# Side-chain edits in a nanobody designed against a Deinococcus chagasin-domain protein

The target is the proteinase inhibitor I42 chagasin domain-containing protein from Deinococcus.

Target sequence (possibly a single domain): MKRIILLLSLPFATLLSSATTPPVVEAHALAHTFGGVLLQASFLPRGRDNLTGVWYEGGHAKLMRCSPRCEVIKKVPLEGPLMIGQDSTYRVVMAGSFRSGQRLKVMLRFDDLQLVTLTVPVND

Starting nanobody, numbered sequentially along the chain: EVQLLESGGGLVQPGGSLRLSCAASGFTFSSSAMSWVRQAPGKGPEWVSGILEDPDFIYYADSVQGRFTISRDNSKNTLYLQMNSLRAEDTAVYYCARLRVIRISPSTSFYTIESRGQGTLVTVSS

A model of the two together, with the target as the first chain:
């Protein structure tokens, strides 16, 4: 494999300064579920995008697709408005012990270097 | 003026380790969100890891989770990336980045790169 200096591939300043506006995210709550909490939120992307990861202070959340059996997936496609929650196809699940009323800082990563953080209350 | 100076890159064999450092100046380092971004040959940049404004809030790209460790030493104004179990796919220029926080609402913030260094090259090759 030949080593190539990245300075030859793309204008670096343009790539680092060109972060697009992320999807609009409205987080409603973290709902209790077996073994942790799940995120109740809505996403309004500005074009095709993906939710590629979710983190919280205590760890890394799992992205799931449930149809009807749930499987862990690497990304949630955002091709239009999407709502996630207890009965949705796509889910974001955080393992652990959480107290009702606790406010949790959650970080969402999307395509193209887009990062969003949310502060979300845990429901009862 | 803001300065970010990366160091610690080099040539290493697969399975090896490197520790990257980023010396920061010209801003209040301890209250700044910081990140490592890498760009492999012929590819776009990707987030590697970051420490947001809350020092307890750290993230890693899936491709490096469990192998890389980000840390900061506020007394030395230095950001670190410990890279273990290196693979050929980790070959890239690694950039230290200071992030700007844009508050969208009381509960929602958006992060963008405010400044970055010139990078340090990591080559993983037999």
């Amino acid at each position: 494999m030949k080593r190539i200096i990245l300075l030859l591939s793309l204008p670096f300043a343009t790539l680092l300064s060109s972060a697009t506006t992320p999807p609009v995210v409205e987080a409603h709550a973290l709902a209790h579920t077996f073994g942790g909490v799940l995120l109740q939120a809505s996403f309004l992307p500005r074009g095709r995008d993906n939710l590629t990861g979710v983190w919280y202070e205590g760890g890394h959340a799992k992205l799931m697709r449930c149809s009807p059996r749930c499987e862990v997936i690497k990304k949630v496609p955002l091709e239009g408005p999407l709502m996630i929650g207890q009965d949705s196809t796509y889910r974001v699940v955080m393992a652990g012990s959480f107290r009702s009323g606790q406010r949790l800082k959650v970080m969402l990563r999307f395509d193209d270097l887009q990062l969003v953080t949310l502060t979300v209350p845990v429901n009862d | 003026e803001v300065q970010l100076l990366e160091s610690g890159g080099g040539l290493v064999q697969p399975g090896g380790s490197l520790r990257l450092s980023c010396a920061a100046s010209g801003f209040t380092f301890s209250s700044s969100a910081m990140s490592w971004v890498r760009q492999a040959p012929g590819k776009g940049p990707e987030w590697v890891s970051g420490i947001l404004e809350d020092p307890d809030f750290i993230y890693y790209a899936d491709s490096v989770q469990g192998r890389f460790t980000i840390s900061r030493d506020n007394s030395k104004n230095t950001l670190y990336l410990q890279m273990n179990s290196l693979r050929a796919e980790d070959t890239a220029v690694y950039y230290c980045a200071r992030l700007r926080v844009i508050r969208i609402s009381p509960s929602t913030s958006f992060y963008t790169i405010e400044s970055r260094g010139q990078g340090t090259l990591v080559t993983v090759s037999s």

All structures and outcomes below are computed predictions, and none has been measured.

## 1. I113->N

Binder I113, in CDR3, rests against target L16. The calculation disfavors its replacement by asparagine, so the starting design remains the reference. The variant cannot be placed reliably on the target, but a polar amide is plausibly a poor partner for leucine.

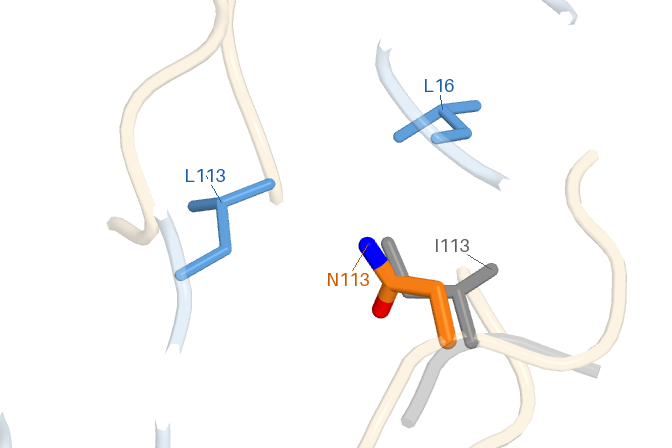
I113->N laid onto the reference pose, with the old side chain in gray, the new one in orange, and target L16 and L113 in blue. Here and below, any dashes link polar atoms that lie close in one sampled model; a bond that most other predictions lack is treated as absent in the text.

## 2. L52->F/I113->S

Binder L52, in CDR2, grazes target M107 and T117, while I113 meets target L16. The pair is disfavored and is not kept. No dependable pose emerges. Serine may share the drawback of asparagine at position 113, although the bulkier F52 could also contribute.

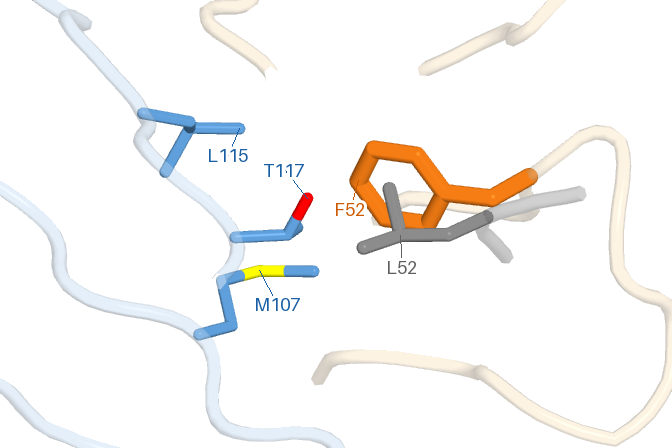
L52->F beside target M107, L115 and T117.

## 3. F57->L

In CDR2, F57 lies across target W55, Y56, E57, K105, V106 and M107. Leucine is favored by the calculation and enters the reference.

Binder L57 keeps only the contacts with target E57, K105 and M107, and binder Y59 loses its packing against M107. However, binder D54 gains a salt bridge to target K105. The smaller side chain may let the loop settle where these opposite charges can pair.

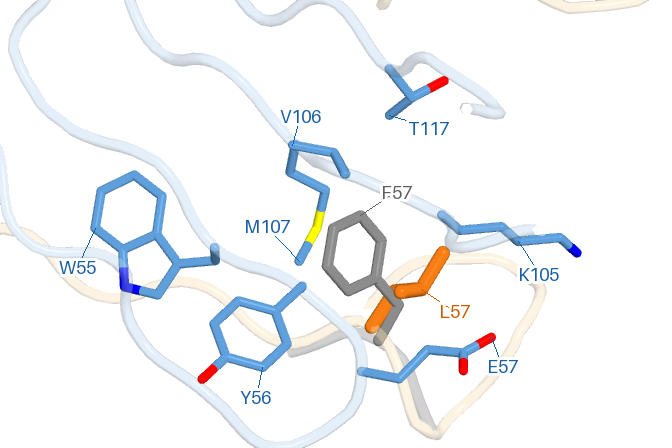
F57->L among target W55, Y56, E57, K105, V106 and M107.

## 4. L57->Y/T108->P

Binder L57 contacts target E57, K105 and M107, and T108 in CDR3 contacts target L118. This variant is strongly disfavored and is dropped. Its placement is uncertain. Tyrosine restores aromatic bulk at position 57, and proline may distort the CDR3 segment that pairs with a target strand, so either edit could be responsible.

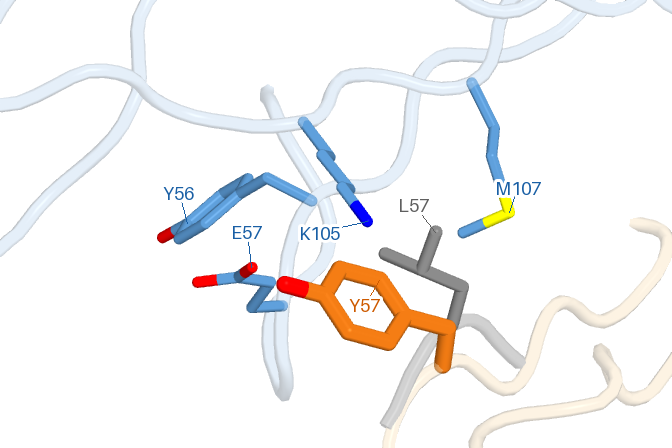
L57->Y laid onto the reference pose, near target Y56, E57, K105 and M107.

## 5. D54->W/Y111->F

Binder D54 pairs with target K105 while lying near the like-charged target E57. In CDR3, Y111 sits against target L115 and T117 and shares a backbone hydrogen bond with L115. The calculation strongly disfavors the pair, leaving the reference unchanged.

W54 makes a backbone hydrogen bond to target K105, F111 retains the tyrosine's contacts, and binder Y59 and Y60 gain others. The lost salt bridge is a likely cost, though its effect cannot be separated from the tryptophan's bulk or the missing hydroxyl.

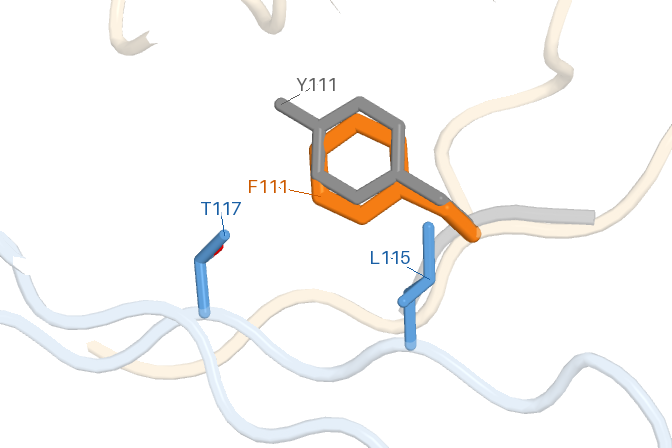
Y111->F with target L115 and T117.

## 6. L57->N/S107->Q

Binder L57 touches target E57, K105 and M107, and the backbone of S107 in CDR3 bonds to that of target T119. Together the edits are disfavored, and neither is retained.

Q107 preserves the backbone bond, and N57 still reaches target K105 and M107. Binder D54 loses its salt bridge, however, and binder W47 parts from target L115. Leucine may support the CDR2 arrangement better than a polar residue of similar size.

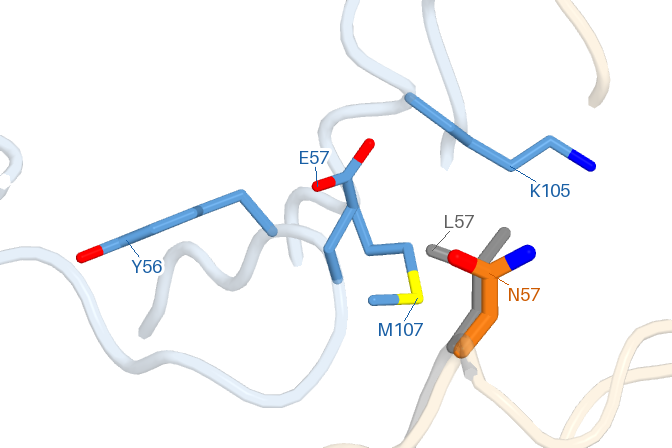
L57->N with target Y56, E57, K105 and M107.

## 7. E53->D/L99->Y

Neither E53 in CDR2 nor L99 in CDR3 has a persistent contact with the target. The calculation favors this variant, which becomes the reference.

D53 remains unengaged, whereas Y99 hydrogen-bonds to the backbone of target L113 and lies against target L115. The nanobody shifts, bringing framework V37 onto target L113 and framework W47 onto target W55 and M107, while binder P45, W47 and L52 give up some earlier contacts. Tyrosine's reach and hydroxyl offer a plausible explanation, but this variant alone does not separate the edits.

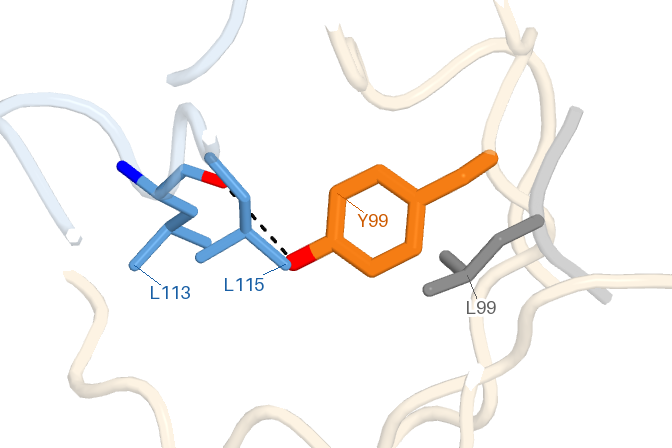
L99->Y beside target L113 and L115.

## 8. Y99->L

This edit keeps binder D53 but reverts Y99, which engages target L115 and the backbone of target L113. It is strongly disfavored, so tyrosine stays.

L99 makes no lasting contact, and the pose shifts again, with binder W47 leaving target W55 and M107. The reversion isolates position 99 and suggests that tyrosine helps set the orientation of the whole nanobody.

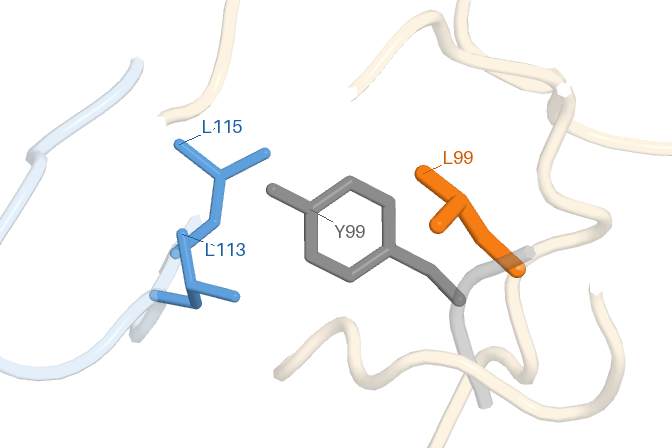
Y99->L beside target L113 and L115.

## 9. I102->T/I113->L

In CDR3, I102 has no stable target contact, and I113 now rests on the target's own L113. The pair is favored, and both edits are carried forward.

T102 also lacks a stable contact, while binder L113 reaches target F12 and L15 as well as target L113. Binder S107 loses some packing against target T119. Leucine's shape probably fits the hydrophobic cluster better, although an indirect contribution from T102 is not excluded.

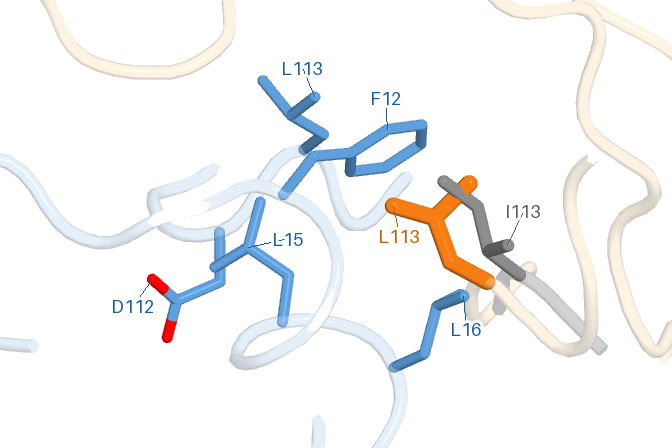
I113->L among target F12, L15, L16, D112 and L113.

## 10. Y99->L/S107->D

Binder Y99 engages target L113 and L115, and S107 pairs with the backbone of target T119. The calculation strongly disfavors the combination, and the reference stands.

D107 keeps the backbone bond, presses against T119 and adds a salt bridge to target R103. L99, however, disengages, and the pose shifts, taking binder W47 off target W55 and M107. The resemblance to variant 8 suggests that the new charge pair cannot make up for the missing tyrosine.

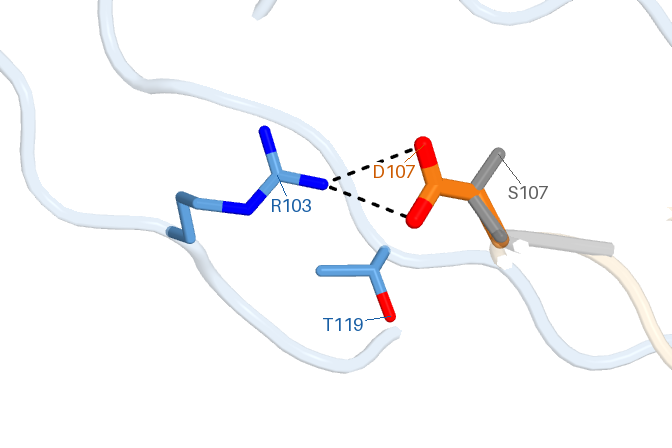
S107->D with target R103 and T119.

## 11. S107->L/L113->G

Binder S107 bonds to the backbone of target T119, and binder L113 nestles among target F12, L15 and L113. Strongly disfavored by the calculation, the variant is set aside.

L107 retains the bond and adds packing against T119, but G113 only brushes target L16. Removing the side chain from the hydrophobic cluster is the likelier cause, and glycine may also loosen the loop.

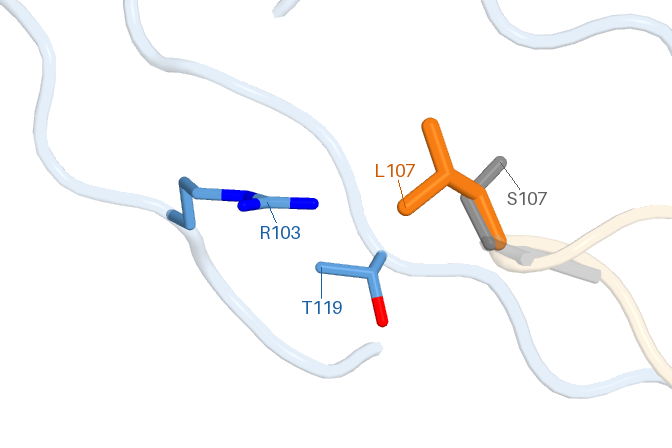
S107->L with target R103 and T119.

## 12. L52->I/Y99->V

Binder L52 has only glancing contact with target M107, L115 and T117, whereas Y99 engages target L113 and L115. These edits are strongly disfavored and are discarded. There is no trustworthy pose to inspect, but valine lacks both the length and the hydroxyl of tyrosine, which may explain the result as it would for leucine.

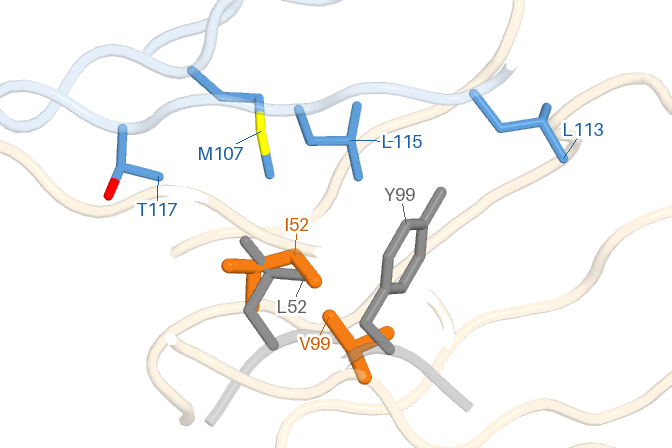
L52->I/Y99->V with target M107, L113, L115 and T117.

## 13. E114->A

E114, in CDR3, lies just within reach of target L16. The calculation is essentially indifferent to alanine, and the reference keeps glutamate. A114 has the same marginal contact, suggesting that neither charge nor side-chain length matters much here.

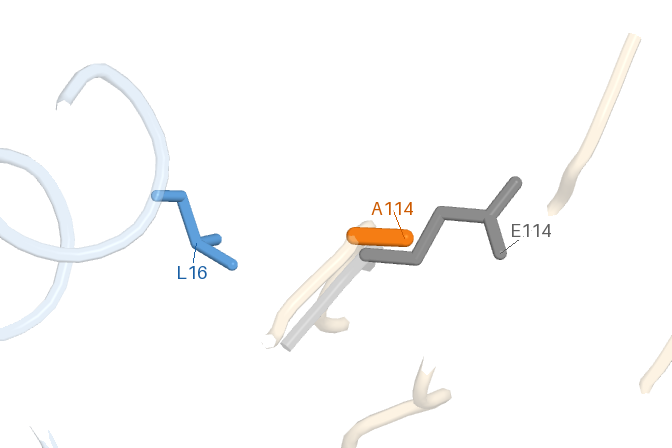
E114->A near target L16.

## 14. L52->M/Y59->F

In CDR2, L52 skims target M107, L115 and T117, and Y59 lies against target W55 and M107. The variant is neither clearly favored nor disfavored, so it is not adopted.

M52 settles against target L115, and F59 adds target Y56 to the tyrosine's partners. Binder L57, F110 and Y111 also gain contacts, with no evident net benefit. The hydroxyl at position 59 appears dispensable, unless the edits offset each other.

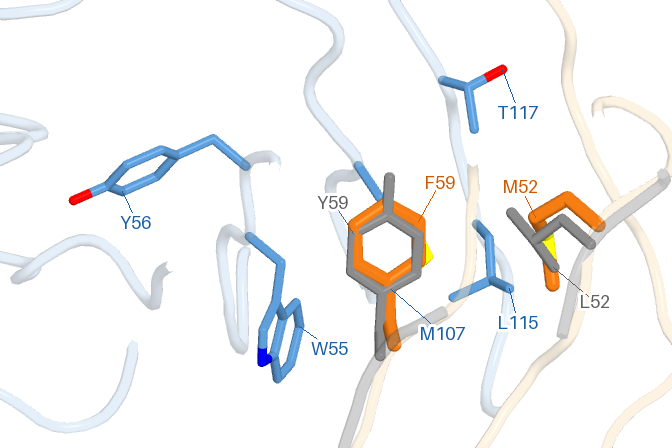
L52->M/Y59->F with target W55, Y56, M107, L115 and T117.

## 15. Y111->R

Binder Y111 covers target L115 and T117 and pairs with the L115 backbone. Arginine is strongly disfavored, and tyrosine is retained.

R111 keeps the backbone bond and both touches and hydrogen-bonds to T117, but it no longer packs against L115. The salt bridge between binder D54 and target K105 also disappears. A flat ring probably covers this largely nonpolar strand surface better than a flexible, charged chain.

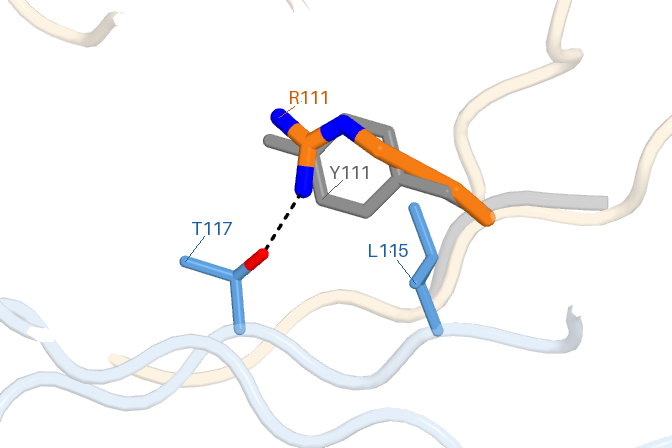
Y111->R with target L115 and T117.

## 16. D54->S/Y111->E

Binder D54 supplies the salt bridge to target K105, and Y111 lies over target L115 and T117. The calculation strongly disfavors this pair, and neither edit is kept.

S54 has no consistent partner. E111 keeps the backbone bond and packing with L115, but exchanges packing against T117 for hydrogen bonds. Binder W47 and L113 both lose contact with target L113. The added polar bonds seem insufficient to replace the lost packing and charge pairing.

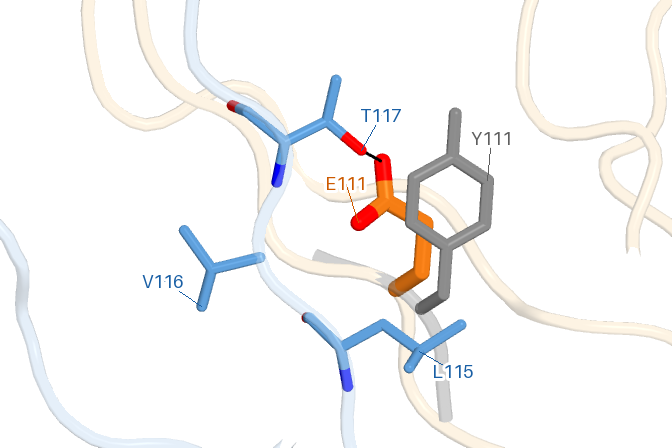
Y111->E with target L115, V116 and T117.

## 17. Y99->W/S107->P

Binder Y99 contacts target L113 and L115, and S107 shares a backbone hydrogen bond with target T119. The variant is strongly disfavored, and the reference is unchanged. With no reliable pose, the cause remains open. Tryptophan may be unable to reproduce tyrosine's hydrogen-bond geometry, and proline, which has no backbone NH, may disrupt strand pairing.

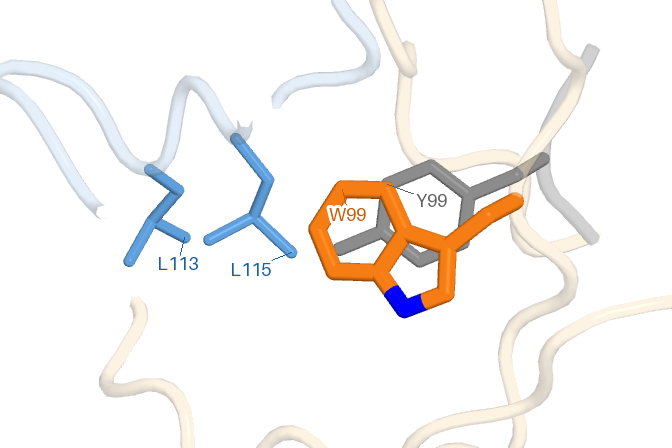
Y99->W near target L113 and L115.

## 18. F110->H/Y111->N

In CDR3, F110 meets target P22 and V116, and Y111 meets target L115 and T117. The calculation strongly disfavors the replacements, which are not adopted.

H110 keeps the same partners. N111 maintains its contacts with L115 but hydrogen-bonds to T117 in place of packing against it, and binder W47 loses target L113. Reduced nonpolar coverage of the strand is a plausible cause, to which either edit could contribute.

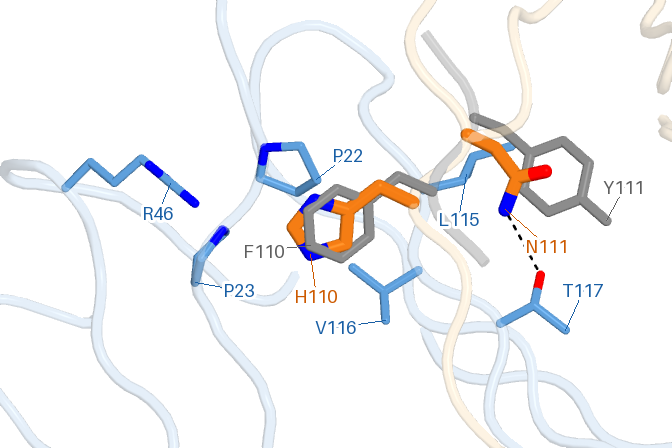
F110->H/Y111->N with target P22, P23, R46, L115, V116 and T117.

## Final design and preferences of the target

The best design is variant 9, which carries E53->D/F57->L/L99->Y/I102->T/I113->L. The calculation strongly favors it over the starting design and predicts its interface with confidence.

Final sequence: EVQLLESGGGLVQPGGSLRLSCAASGFTFSSSAMSWVRQAPGKGPEWVSGILDDPDLIYYADSVQGRFTISRDNSKNTLYLQMNSLRAEDTAVYYCARYRVTRISPSTSFYTLESRGQGTLVTVSS

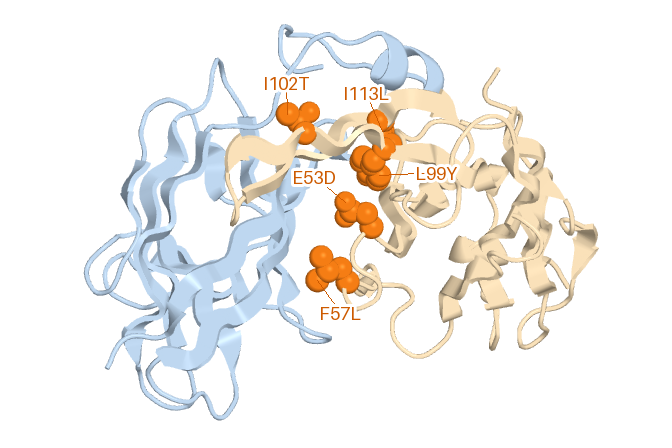
The final complex, with the target in pale blue, the binder in pale orange, and side chains that differ from the start as orange spheres.

The predictions favor a binder whose CDR3 runs alongside the target strand from L113 to T119, with backbone hydrogen bonds from binder S107, S109 and Y111. The clearest side-chain preferences, each supported by a single edit, are tyrosine at binder position 99, which reaches the backbone of target L113, and tyrosine at 111, which covers target L115 and T117. Binder F110 extends this nonpolar surface to target P22 and V116.

On one side of the strand, target F12, L15, L16 and L113 form a hydrophobic patch. It appears to suit an aliphatic residue such as leucine at binder position 113, accompanied by framework V37, P45, Y95 and R116. On the other side, binder W47 and Y59 present aromatic rings to target W55 and M107. There, leucine is favored over phenylalanine at binder position 57, and an acidic residue at 54 pairs with target K105, although that residue is never edited alone. Alanine at binder position 114 and the pair L52->M/Y59->F are tolerated without gain.

The predictions argue against short aliphatic residues at binder position 99, polar residues or glycine at 113, and charged or small polar residues at 111. Proline at 107 or 108 also warrants caution, though it appears only alongside other edits. New hydrogen bonds or a peripheral salt bridge do not rescue predicted binding in variants that give up Y99 or Y111.